The surface that this minibinder covers on its target, a DUF4325 domain-containing protein from Flavobacteriales, is formed by several helices, their neighboring loops and the tail of the chain shown. It mixes charged, polar and hydrophobic side chains. Every structure and binding outcome described here is computed, and none is measured.

Target sequence: MEINLGDFKNSYSSVFTGRPQGKLARQKLNLDKIDNSSEVIYVIIPDGVSSINPSFFLGLFFDSYKKLKDKFNTKYKFKFLSNNPETINVLQENINDALRNAHNSVNVDFNNLFKL

Starting binder, 70 residues: SRILYYFVNLNFQDDYDELEEELRKSGIPYELDRKKKILTVDKRDAKEAREELEKLFGDDLYLRIEEENQ

A model of the two together, with the target as the first chain:
Amino acid sequence: MEINLGDFKNSYSSVFTGRPQGKLARQKLNLDKIDNSSEVIYVIIPDGVSSINPSFFLGLFFDSYKKLKDKFNTKYKFKFLSNNPETINVLQENINDALRNAHNSVNVDFNNLFKL
Amino acid sequence: SRILYYFVNLNFQDDYDELEEELRKSGIPYELDRKKKILTVDKRDAKEAREELEKLFGDDLYLRIEEENQ
């Protein structure tokens, strides 16, 4: 199964940005249901995207990461349509930054902490 | 008194940019220390500030809450 993120980019920008925008994309893609399936999901990053802000990525995928943990990278595969290796490296680094934050977040020691 | 929200997992500047924009739009006076990751509001505004946090970040956000007496 493939999902294309191009529909969720700001039309005036080459950047995916904003955690609320990531959460809205998650809702429209129905990823809660998709996360329950056994399918591998190919996430398409269209040509013309120069960065994926980690907060957008977390709005989109943090709930998936909480559920899947170590299986996240087995469930979701990212495909970059850019032909520019520097762009691909930037996008991969953006995703890696977000996943590192997600990993650290699910391993937080709950001592007098609140979840909203 | 004041309410302090300590953000555990809010590490990216655009999240804080969006937070400040929404608090300003809502007319909620606040102080934000991005280095320490602390949002401070008057206790009278704490409910509205929490509603803005829920609107922007949902249940992704882990935080510690303290009351600061004057």

At the outset, the binder's first helix and the loop before it face target Arg19, Asn53 to Leu58, Asn101 and Ser105. A later loop and the fourth strand meet target Lys23, Phe62 and the tail, which ends at Leu116. Each variant is made from, and compared with, the best design so far, called the parent.

With V8L/F12Y/D60T, predicted affinity rises sharply. Binder Tyr12 keeps the old phenylalanine's contacts with target Pro54 and Asn101, gives up Leu58, and donates a hydrogen bond to Asp97. In the later loop, binder Asp60 forms a salt bridge with target Lys23 but sits near the like-charged Asp63; threonine removes that repulsion, stays against target Phe62 and hydrogen bonds to Arg19. Binder Leu8 only grazes the tail. The tyrosine and threonine are plausible sources of the gain, though neither is tested alone. This variant becomes the parent.

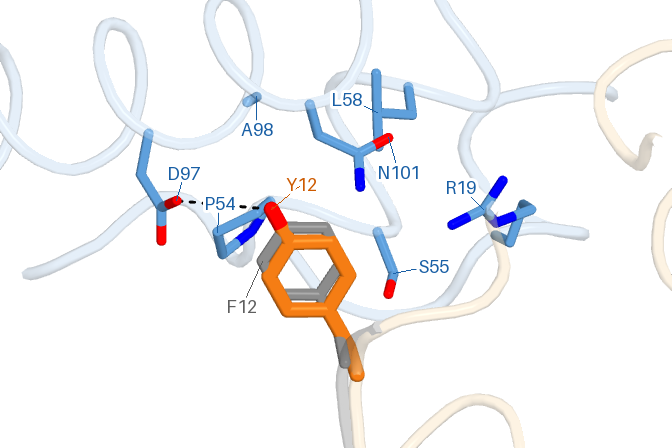
F12Y near target Pro54, Leu58, Asp97 and Asn101, with the old side chain in gray, the new one in orange and target residues in blue. Throughout, dashed lines are the polar contacts of just the one model drawn; the discussion ignores those that don't recur across predictions.

D14N/D15K/R64I is predicted to weaken binding severely, and the model cannot place the binder reliably. In the parent's first helix, Asp14 hydrogen bonds to target Asn53 and Ser55, while Asp15 pairs with Arg19 and also bonds to Ser55. Lysine at 15 would put a positive charge beside that arginine, a likely liability. Binder Arg64 has only a faint contact with target Phe114 to lose.

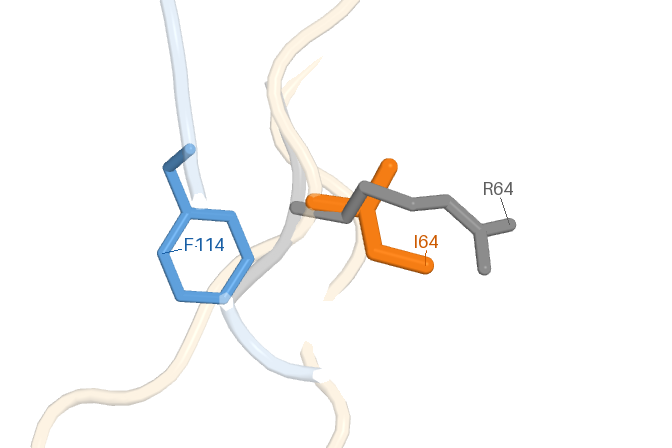
R64I beside target Phe114, with the variant overlaid on the parent's pose.

The single edit D45Y causes a steep fall in predicted affinity and leaves the binding mode uncertain. Binder Asp45 lies in the second helix and makes no lasting contact with the target, so the contacts do not explain the loss. An effect on the binder's own fold is possible.

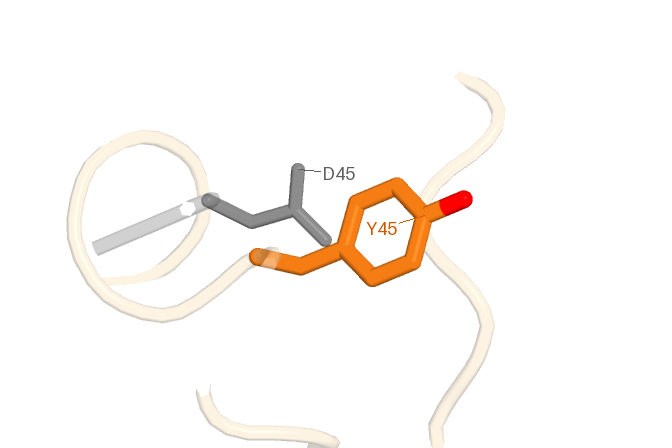
D45Y, with no target residue close enough to be drawn.

F57Y is predicted to diminish binding. At this position in the binder's second helix, both rings rest against target Arg19, and elsewhere binder Asp14 gains a hydrogen bond to target Thr17. The new hydroxyl finds no partner on the target, so it may cost more to shield from water than it returns.

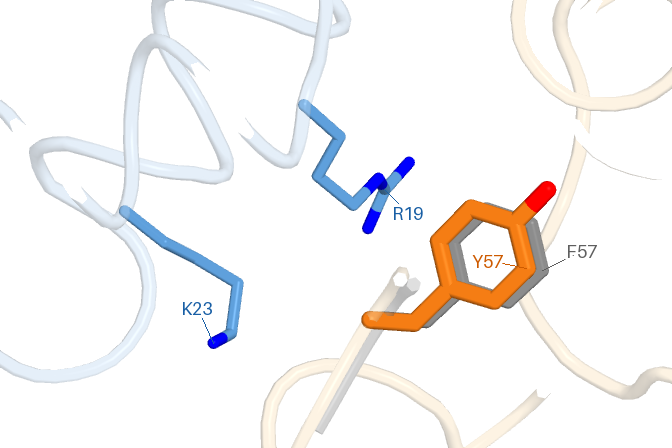
F57Y with target Arg19 and Lys23.

For D15N/L56Q, predicted affinity decreases greatly, and no dependable pose emerges. Asparagine has nearly the shape of binder Asp15 but cannot form its salt bridge to target Arg19. Glutamine puts a polar group in place of binder Leu56, which brushes target Arg19, Pro20 and Lys23 from the second helix. Either edit could be responsible.

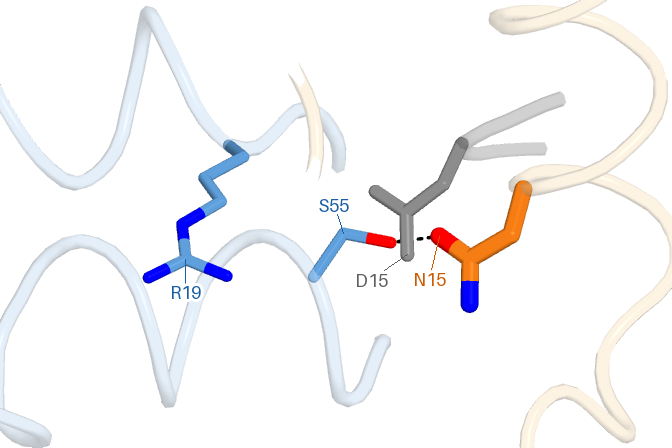
D15N with target Arg19 and Ser55.

T60R is predicted to destabilize the complex greatly, to the point that the binder has no settled position. The parent's Thr60 fits against target Phe62 while hydrogen bonding to Arg19. An arginine could in principle pair with nearby target Asp63, but its length and its positive charge next to Arg19 probably outweigh that opportunity.

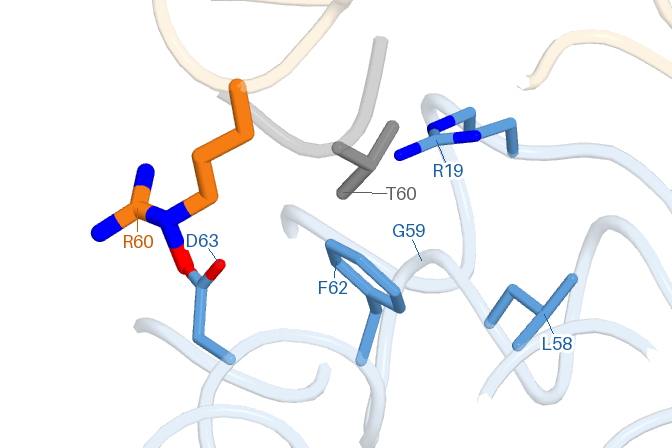
T60R among target Arg19, Leu58, Phe62 and Asp63.

Predicted affinity increases with E18Y. In the binder's first helix, Glu18 lies against target Pro20, and the tyrosine covers both Pro20 and Gly18. A flat aromatic ring is a good match for a proline ring and the exposed backbone of a glycine, which likely explains the gain. Binder Tyr12 also comes to rest against target Ser55, while binder Asp15 loses its hydrogen bond to that serine. The edit is carried forward.

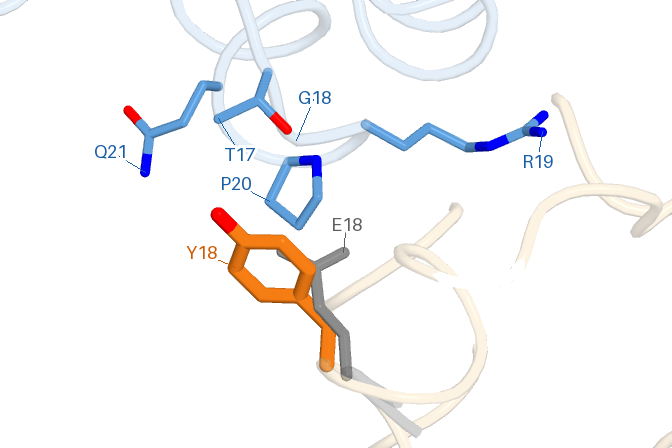
E18Y beside target Thr17, Gly18, Arg19, Pro20 and Gln21.

L56Y is predicted to diminish binding drastically, and the docking becomes unreliable. Binder Leu56 makes only light contact with target Arg19, Pro20 and Lys23, but that need not mean there is room to spare. A larger, rigid ring with a polar tip may crowd this edge of the interface or disturb the binder's helix.

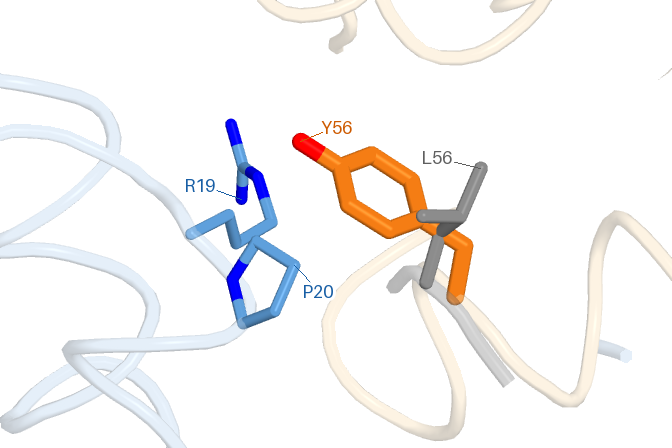
L56Y next to target Arg19 and Pro20.

Predicted affinity falls a long way with N9Q/L56F. The longer Gln9, in the binder's early loop, trades asparagine's hydrogen bond to target Ser105 for a backbone-mediated one with Asn101, and touches Asn104 and Ser105. Binder Phe56 meets target Pro20 and bonds through the backbone to Lys23. Meanwhile binder Tyr12 loses its hold on target Asp97 and Ser55, and binder Tyr18 leaves Gly18. The new contacts appear to come at the expense of better ones.

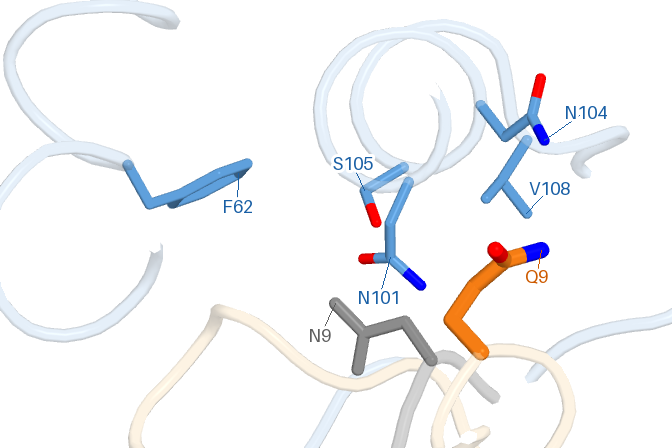
N9Q among target Asn101, Asn104, Ser105 and Val108.

E22A/K35R is predicted to strengthen binding. Neither binder position, 22 in the first helix or 35 in a loop, touches the target steadily before or after, so the interface offers no explanation. Alanine favors helices and might steady the fold, but that is conjecture. Both edits pass into the new parent.

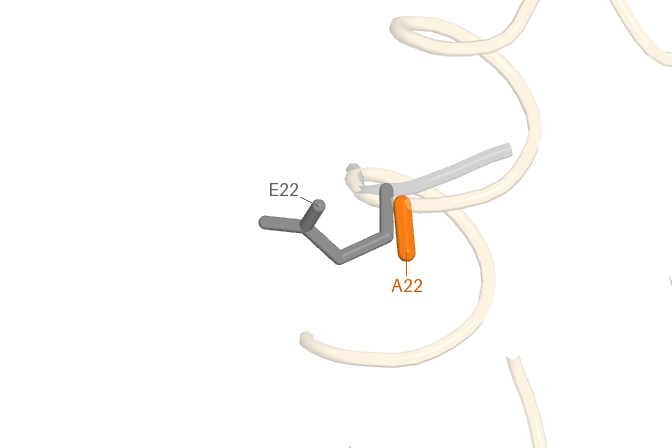
E22A, which has no target residue near enough to show.

Y12F/A22E/D59G is predicted to weaken binding greatly. Binder Phe12 regains target Leu58 but loses Ser55 and the hydrogen bond to Asp97, while restored Glu22 remains off the interface. Glycine at 59 removes a binder charge from the vicinity of target Asp63, and its loop gains backbone hydrogen bonds to target Lys23 and Leu116. These do not compensate. The result fits a useful role for the Tyr12 hydroxyl, although the other edits may share the blame.

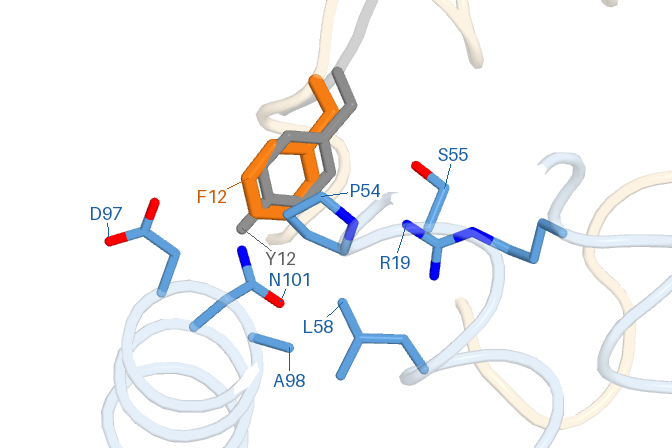
Y12F among target Pro54, Ser55, Leu58, Asp97 and Asn101.

With L63A, predicted affinity decreases. In the binder's fourth strand, Leu63 pairs backbone to backbone with target Phe114 and nestles against Phe114 and Leu116. Alanine merely skims the tail, and the hydrogen bond is lost. The leucine's hydrophobic bulk seems to help hold the tail alongside the strand.

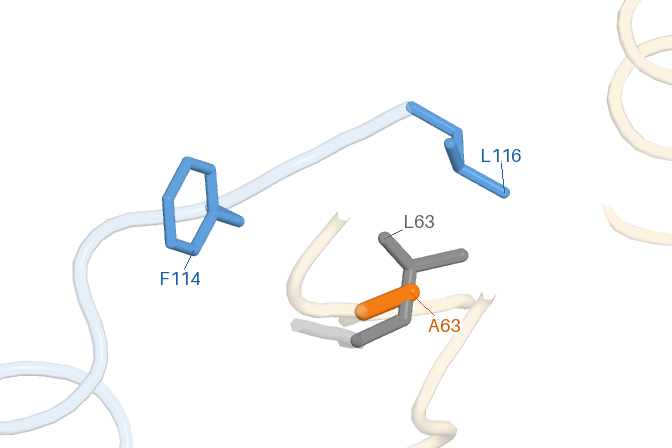
L63A with target Phe114 and Leu116.

Y12R/F57I/L63Q is predicted to destabilize the complex severely, and no trustworthy pose is found. The edits remove the binder's ring from target Pro54 and Asn101, take another ring away from Arg19, and offer a polar amide to the hydrophobic Phe114 and Leu116. Each could be harmful, and their effects cannot be separated.

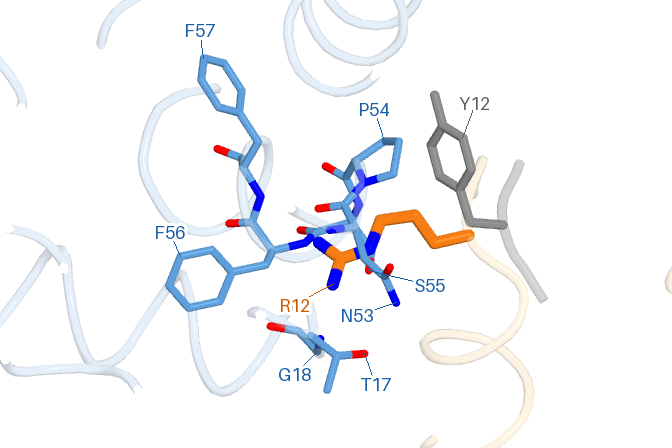
Y12R, overlaid on the parent's pose, near target Asn53, Pro54 and Ser55.

Predicted affinity falls steeply for L63A/I65V. Binder Ala63 here keeps the backbone hydrogen bond to target Phe114, but leucine's side-chain contacts are again missing. Further along the strand, Ile65 grazes target Phe114, whereas valine grazes Leu116. The loss exceeds that of L63A alone, suggesting that the isoleucine matters, at least once its neighbor is trimmed, and that backbone pairing is not enough.

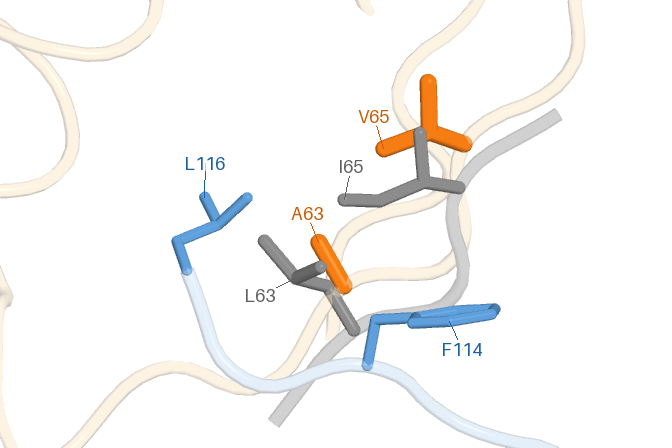
L63A/I65V beside target Phe114 and Leu116.

I38V/D59G/T60D brings a large decrease in predicted affinity. Binder Asp60 forms salt bridges with target Arg19 and Lys23, but again sits close to the like-charged Asp63. The loop around binder Gly59 gains backbone hydrogen bonds to target Lys23, Lys66 and Leu116, while binder Leu56 loses target Pro20. Position 38, in the third strand, stays off the interface. Repulsion at 60 or a more flexible loop at 59 may outweigh the added polar contacts.

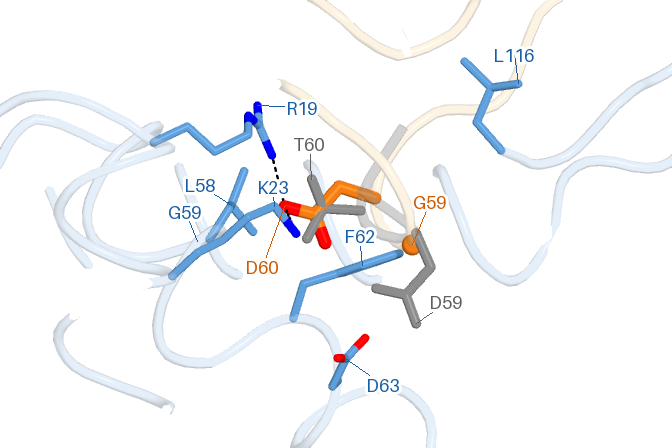
T60D and D59G among target Arg19, Lys23, Phe62, Asp63 and Leu116.

N9T/L56E/T60I is predicted to diminish binding greatly. Binder Thr9 no longer hydrogen bonds to target Ser105, and Ile60, lacking a hydroxyl, keeps neither the bond to Arg19 nor the contact with Phe62. Binder Glu56 still touches target Pro20. The damage appears to spread: binder Tyr12 loses target Asp97, and binder Tyr62 loses target Phe62 and Ser105. New contacts from binder Leu10 to Arg19 and from Phe57 to Pro20 do not make up for it.

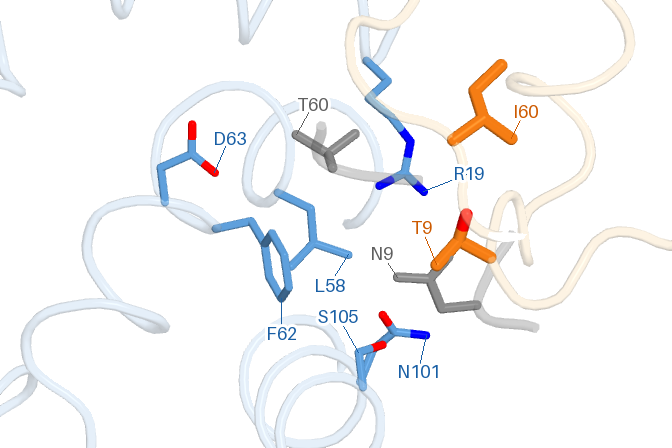
N9T and T60I with target Arg19, Phe62, Asn101 and Ser105.

For L10D/Y12H/K55D, predicted affinity falls sharply and the binder's placement is unresolved. In the parent, binder Leu10 brushes target Arg19 and binder Lys55 brushes target Lys23, so aspartates might seem complementary, but no such pairing can be established. Histidine is shorter than binder Tyr12 and may not reach target Asp97, while a charge at 10 could unsettle the loop.

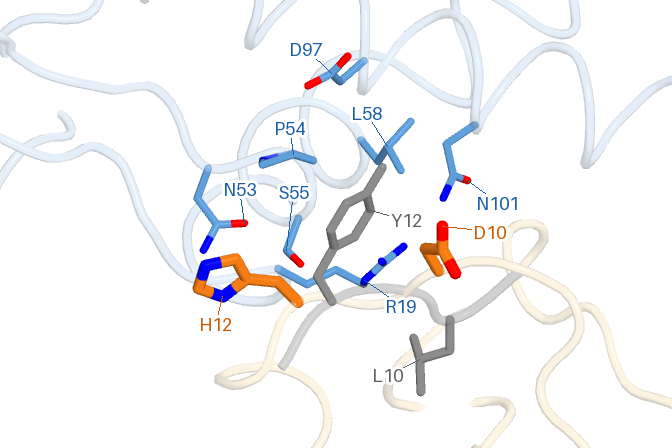
Y12H and L10D among target Arg19, Pro54, Ser55, Asp97 and Asn101.

The best design overall carries V8L/F12Y/E18Y/E22A/K35R/D60T. Its predicted affinity is far above that of the starting binder, and its interface is modelled with confidence.

Final binder: SRILYYFLNLNYQDDYDYLEEALRKSGIPYELDRRKKILTVDKRDAKEAREELEKLFGDTLYLRIEEENQ

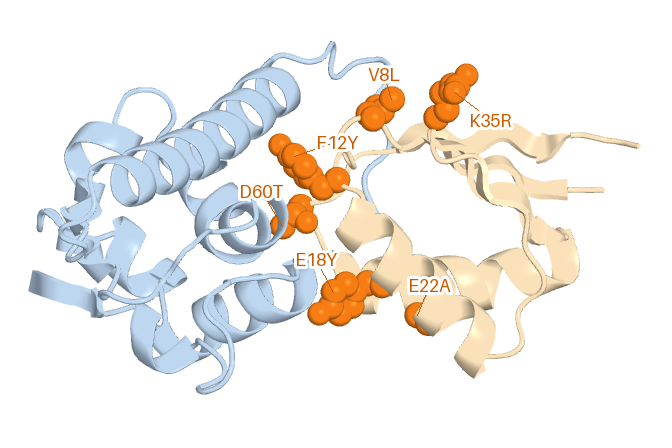
The final complex, with the target in pale blue, the binder in pale orange and side chains that differ from the start as orange spheres.

The predictions favor a binder that surrounds target Arg19 with an acid at 15, a phenylalanine at 57 and a small hydroxyl-bearing residue at 60, where threonine also rests against target Phe62. Beside these, an aromatic ring at 18 covers target Gly18 and Pro20, and Asp14 hydrogen bonds to Ser55 and the Gly18 backbone. In the binder's early loop they favor Tyr12, whose ring meets target Pro54 and Asn101 while its hydroxyl reaches Asp97, and Asn9 opposite target Ser105. The target's tail is best served by a strand that combines backbone pairing with hydrophobic bulk, from binder Leu63 and probably Ile65, with Leu61 and Tyr62 alongside. The preferences at 9, 12, 14, 15 and 60 rest wholly or partly on combined edits.

The predictions disfavor arginine at binder position 60, tyrosine at 45, 56 or 57, and alanine at 63. Every variant that replaces Asp15 or Leu56, or puts glycine at 59, also has much lower predicted affinity, though mostly in company with other edits. Extra salt bridges and backbone hydrogen bonds do not by themselves improve a design on this surface, and positions away from the interface cannot be assumed to be neutral.